Mutating a nanobody against a WGR domain-containing protein

A tryptophan on a β-strand is the landmark of this site, which also takes in a neighbouring helix and some loops. The target is a WGR domain-containing protein from Streptosporangiaceae, and the binder is a nanobody of 124 residues. All structures and changes in binding described here come from computation, not experiment.

Target sequence: MVRAIGWELHYRDASANSNKVYRVIVTHRLLITNYAKYGALGQFQFQALPSLAQVRDRAVRITTEKERKGYRASRPVTEFEIALDDYSEVCDGDQGVQRHVRQRILDNLLAAAPELTHD

Starting nanobody: QVQLVESGGGLVQPGGSLRLSCAASGFTDSIHSMAWFRQAPGKEREGVSWLNLNFGIPTYVDSVKDRFTISRHNANNTVYLQMNMLKPEDTAIYYCAASKLLAGRRGVEDMDYWGQGTQVTVSS

Here is the predicted structure of the unmutated complex.
């Protein structure tokens, strides 16, 4: 199992019919981002970086940009695990990382992270 | 609500040290960053140091780099500012601040909660 830290940001604007989420997942050498309509699998990006410090720095910069656009945390920063085989596939895979691998990674984050209360 | 209470201010000679504390209470799960700001007489409030509580990443304004260290106590929501090699120009009221933003931003307008301030005076 590979340790990961992830969070979810939510943007909702009923007047523009916009209801979307942005997820950031930090691992030792890999930044994983996911952009989706609420409830959908969406699109993933996988970016290898030289160090955990660089992964964290990039993750914070992306989160800053999204918060400027009106995204707000919908799930707290959460530690979770990624199966080693799934992690190896996303590290070594090309653009064709299989859908069920992406779904498992997302499911692990969402199972570990309760939605934040809105009050 | 979140409440922030500063302590540790005082009078110190140039070259001396002080350690400021900021204790957060209330609904602290909503806080994702904490920061120190300062305001000298006749000047605008300015940022000093910022700590992302989720990642432990400290940042500093250039004038205090290598002299000030921001940190937190793992067991509670207390943030510290260790101030070394203090100079007369560090004289100010120091304010603790906190933000609901996950990444944290550095401006006064980005902070959601403020403490009452603690006086630091550096004088011979």

Residues are numbered sequentially along each chain, not by an antibody scheme. At the start, the binder's CDR2 places Phe55 against target Trp7 and Val60, while CDR3 residues 101 to 103 lie against the helix around target Glu67. Each mutant is compared with the parent, meaning the best design so far.

1. What does L102P do in CDR3? Predicted affinity falls. The parent's Leu102 rests against target Trp7, Leu9 and Ala73, and its backbone hydrogen-bonds to Glu67. Proline has less reach and no backbone NH, so it may compromise both roles, although the mutant cannot be placed reliably enough to tell.

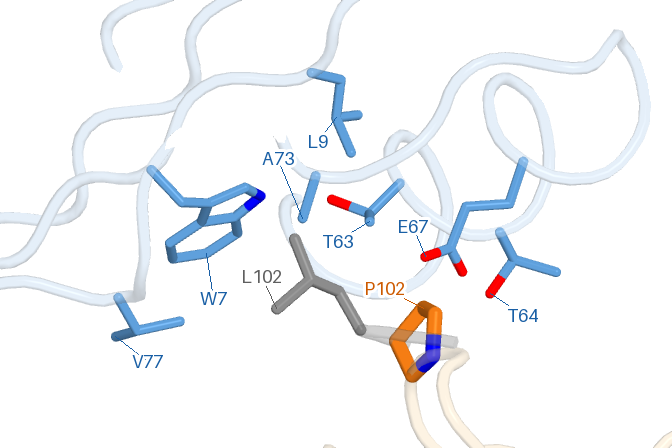
L102P overlaid on the parent's pose near Trp7, Leu9 and Glu67, with the old side chain gray, the new one orange and target residues blue. Dashes in these pictures mark polar contacts in a single prediction; the text goes by what most predictions agree on, which may be fewer bonds.

2. How does the binder respond to S33N in CDR1 together with N54Y in CDR2? The pair lowers predicted affinity. In the parent, Ser33 has no consistent contact with the target, and Asn54 lies against target Val77. The mutant's position is uncertain, and neither mutation can be blamed individually.

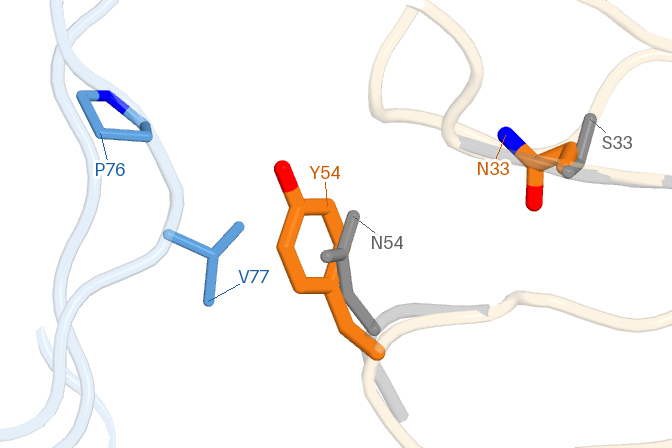
N54Y and S33N overlaid on the parent's pose, with target Pro76 and Val77.

3. What follows from R105W in CDR3? Predicted affinity drops. The parent's Arg105 sits close to target Arg68, a pairing of positive charges that tryptophan removes. The bulky ring may cost more than that relief is worth, but there is no dependable model of the complex to confirm it.

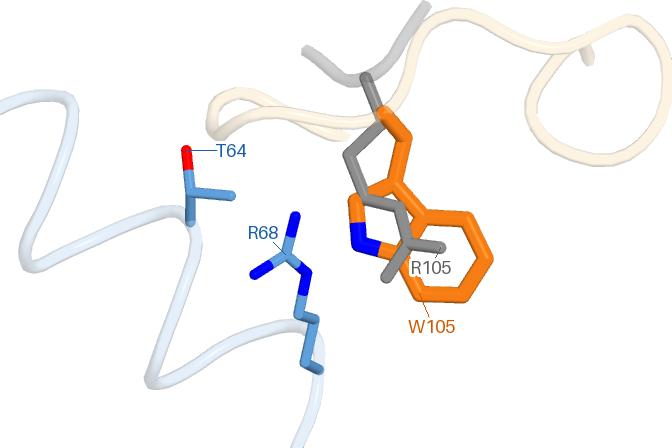
R105W overlaid on the parent's pose, beside target Thr64 and Arg68.

4. How do F55R and L102G fare together? They bring a fall in predicted affinity, and no clear binding arrangement emerges. Binder Phe55 and Leu102 both cover target Trp7 in the parent. Making one charged and stripping the other of its side chain probably leaves that nonpolar surface poorly matched.

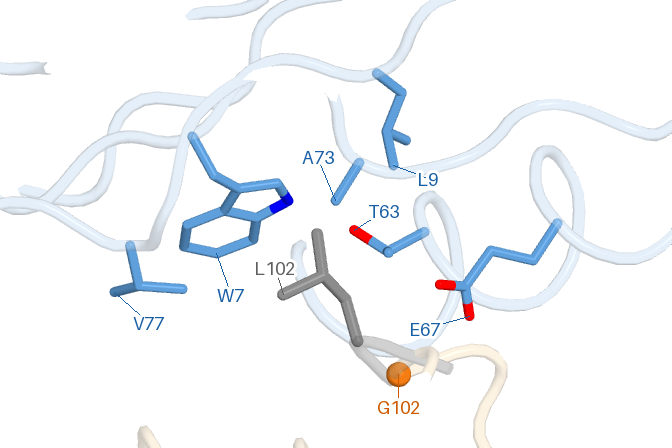
L102G overlaid on the parent's pose, near target Trp7, Leu9 and Ala73.

5. What is the effect of A103N in CDR3? Predicted affinity goes down. The parent's Ala103 fits against target Thr63 and Thr64 and makes a backbone hydrogen bond to Glu67. A larger, polar side chain may crowd this close approach to the helix, though the mutant's placement is unreliable.

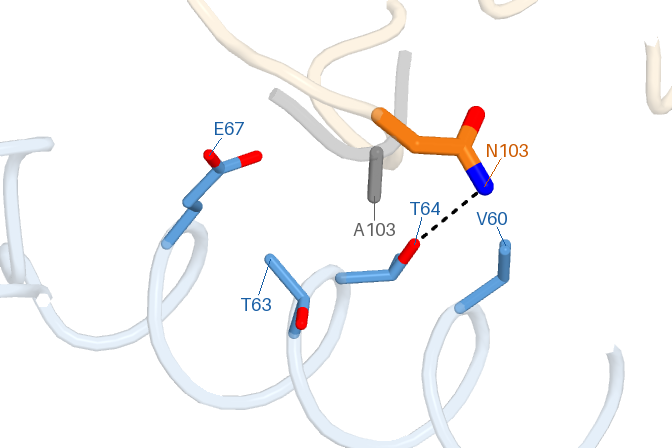
A103N with target Val60, Thr63, Thr64 and Glu67.

6. What happens when N54Y is paired with R106P in CDR3? Predicted affinity rises, and this mutant becomes the parent. Binder Tyr54 meets target Val77 as asparagine did, while position 106 makes no lasting contact before or after. Binder Arg105 is no longer close to target Arg68. Proline may reshape the loop and ease that repulsion, and tyrosine may cover the valine better, but their contributions cannot be separated.

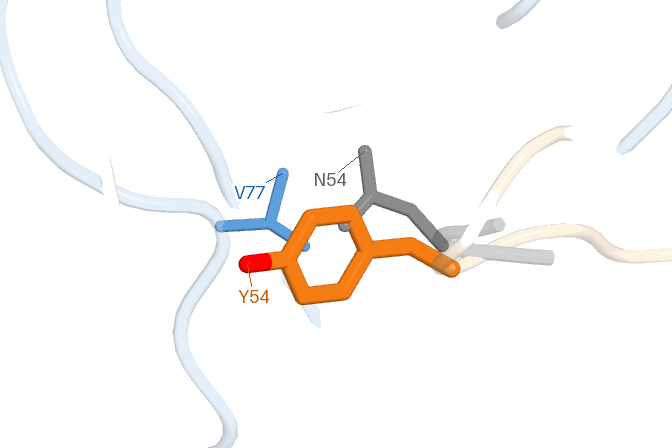
N54Y beside target Val77.

7. How does this parent take L101R in CDR3? Its predicted affinity falls. Binder Leu101 lies against target Glu67 and Arg72, so an arginine here would face both an opposite and a like charge. With no trustworthy placement for the mutant, the contacts do not explain the loss.

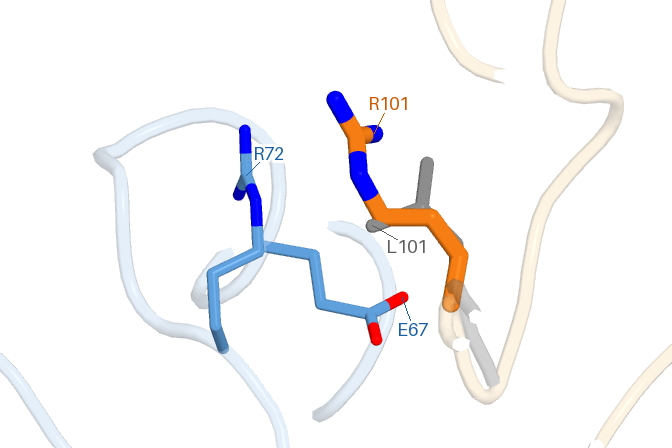
L101R with target Glu67 and Arg72.

8. What comes of combining S30D in CDR1 with G104R and R105E in CDR3? Together they raise predicted affinity, and all three carry forward. Binder Gly104 only grazed target Val60 and Thr64. Arg104 forms a salt bridge with target Asp57 and a backbone hydrogen bond to Thr64, despite nearing the positive Arg61. Binder Asp30 keeps serine's contact with target Leu116, and Glu105 has no regular partner. In CDR2, Tyr54 gains target Trp7, and Phe55 gains Ile5 and Val26. The salt bridge and fuller packing plausibly both help, but no mutation is isolated.

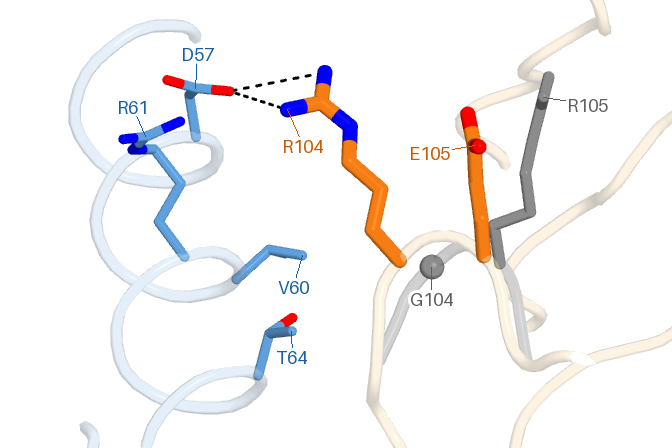
G104R and R105E, with target Asp57, Val60, Arg61 and Thr64.

9. Where do D30S, R104F and P106R take the design? Predicted affinity falls sharply. Two mutations restore starting residues, while phenylalanine at binder position 104 cannot form arginine's salt bridge with target Asp57. That is one possible cause, but the mutant's placement is doubtful and the reversions may share responsibility.

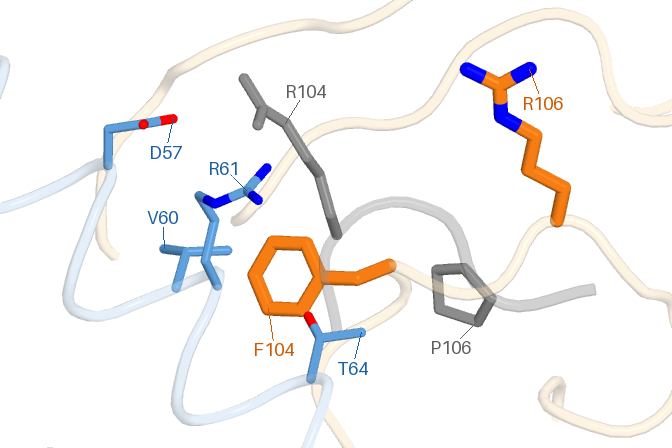
R104F and P106R overlaid on the parent's pose, with target Asp57, Val60, Arg61 and Thr64.

10. What difference does one hydroxyl make, in F55Y? It causes a large fall in predicted affinity. The parent's Phe55 nestles among target Ile5, Trp7, Val26, Arg56 and Val60. Tyrosine loses Ile5 and Val26, and binder Tyr54 loses Trp7. The pocket appears too snug and nonpolar for the hydroxyl, which may keep the ring from seating fully.

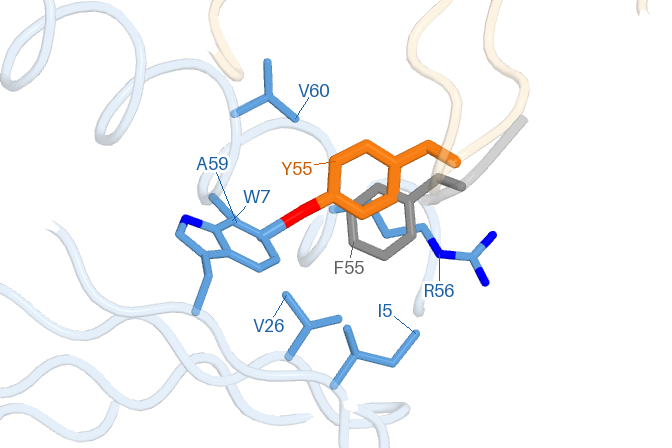
F55Y among target Ile5, Trp7, Val26, Arg56 and Val60.

11. What do D29L in CDR1 and Y54I and F55W in CDR2 do as a set? Predicted affinity drops steeply. Binder Leu29 only brushes target Pro76, which aspartate lay against. Ile54 keeps target Val77 but gives up Trp7 and Val60, and Trp55 loses Ile5, Val26 and Val60. A new salt bridge from binder Lys100 to target Asp119 apparently cannot offset so much lost packing.

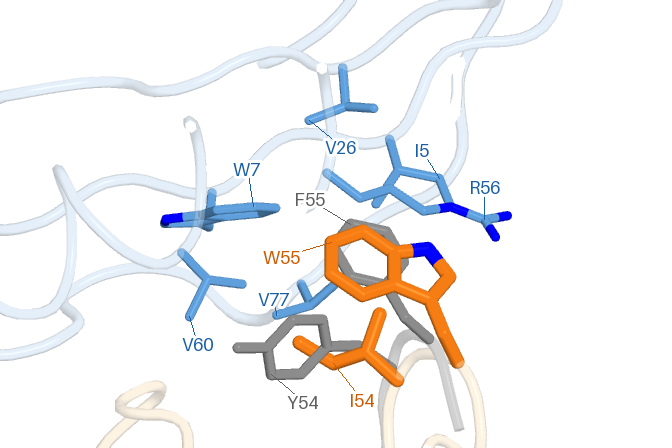
F55W and Y54I, with target Ile5, Trp7, Val26, Val60 and Val77.

12. And what of Y54W on its own? Predicted affinity declines. The parent's Tyr54 spans target Trp7, Val60 and Val77, whereas tryptophan contacts only Val77. Since isoleucine loses the same partners, tyrosine's shape seems to matter more than bulk or hydrophobicity alone.

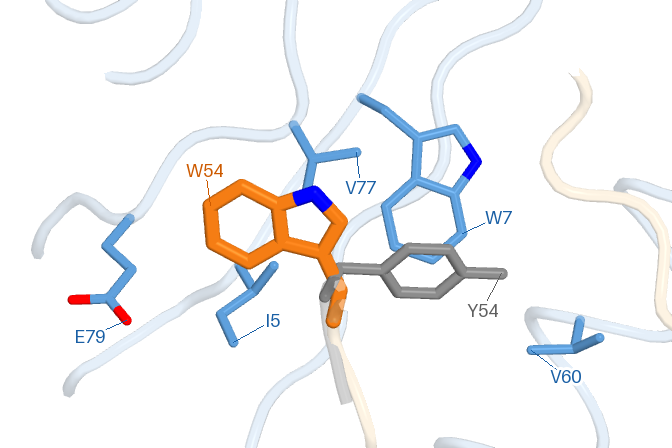
Y54W with target Trp7, Val60 and Val77.

13. How does L101R behave in the current parent? Predicted affinity rises, and the mutation is kept. Like leucine, binder Arg101 lies against target Glu67 and Arg72. It brings a like charge near Arg72 and shows no salt bridge, so the contacts do not explain the gain. The opposite result in mutant 7 suggests a dependence on S30D, G104R or R105E, which have been added since.

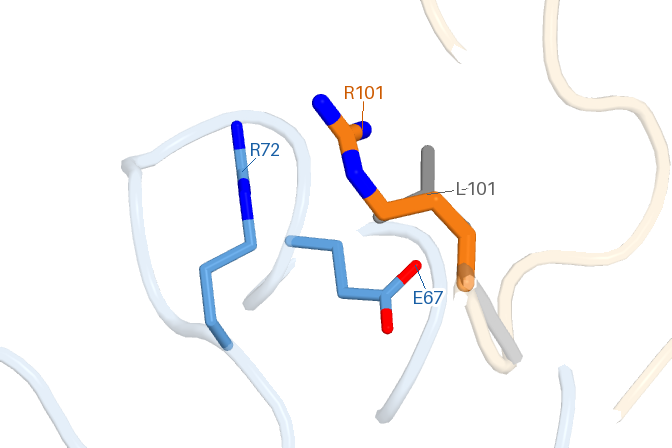
L101R beside target Glu67 and Arg72.

14. What results from D29V, F55E and L102Y together? Predicted affinity falls a long way, and the binder finds no convincing position. The parent's Asp29 hardly meets target Pro76, but the other two residues are central. Glutamate would put a charge in the largely nonpolar pocket that binder Phe55 fills. Tyrosine may be too large where binder Leu102 now meets target Trp7 and Thr63.

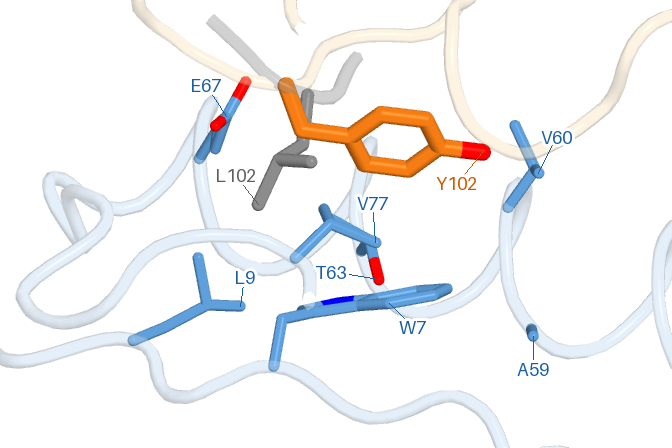
L102Y overlaid on the parent's pose, near target Trp7, Thr63 and Glu67.

15. What does F55Y do with Arg101 in place? The fall in predicted affinity is large. As in mutant 10, binder Tyr55 keeps target Trp7, Arg56 and Val60 but loses Ile5 and Val26, and binder Tyr54 parts from Trp7. The same pattern in two parents supports the idea that the hydroxyl fits poorly.

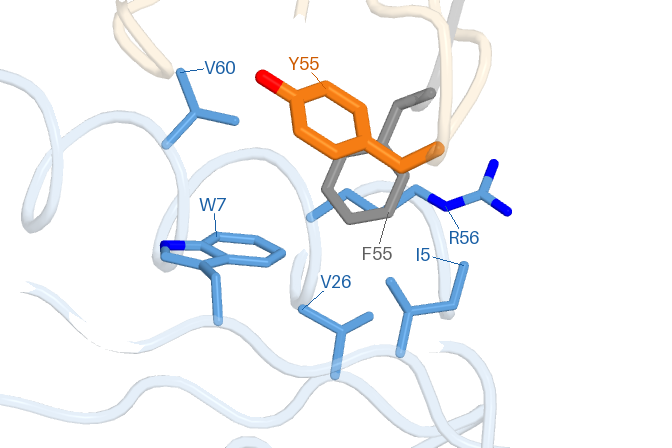
F55Y with target Ile5, Trp7, Val26, Arg56 and Val60.

The best design is mutant 13, which carries S30D, N54Y, L101R, G104R, R105E and R106P. Its predicted affinity is far above that of the starting nanobody, though confidence in the modelled interface is only moderate.

Final nanobody: QVQLVESGGGLVQPGGSLRLSCAASGFTDDIHSMAWFRQAPGKEREGVSWLNLYFGIPTYVDSVKDRFTISRHNANNTVYLQMNMLKPEDTAIYYCAASKRLAREPGVEDMDYWGQGTQVTVSS

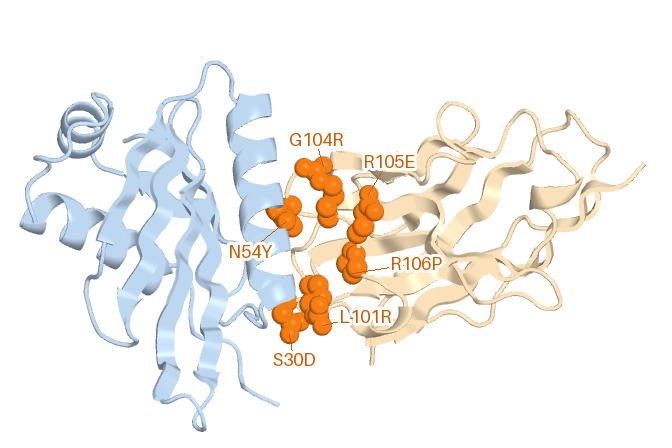
The whole final complex, with the target pale blue, the binder pale orange and side chains that differ from the start as orange spheres.

What does this target want from a binder? The predictions favor nonpolar cover for target Trp7, supplied by three binder residues. Phe55 fills the pocket reaching to target Ile5 and Val26, Tyr54 extends to target Val77, and Leu102 extends to target Thr63. Along the helix, they favor keeping Ala103 small and preserving the backbone hydrogen bonds from binder positions 102 and 103 to target Glu67. They also favor Arg104 opposite target Asp57, although it is never tested alone, and Arg101 only in the later background.

The predictions argue against a hydroxyl at binder position 55, tryptophan at 54, proline at 102 and asparagine at 103. Charged or larger residues at 55, isoleucine at 54, and glycine or tyrosine at 102 also look best avoided, though that evidence comes only from combined mutations.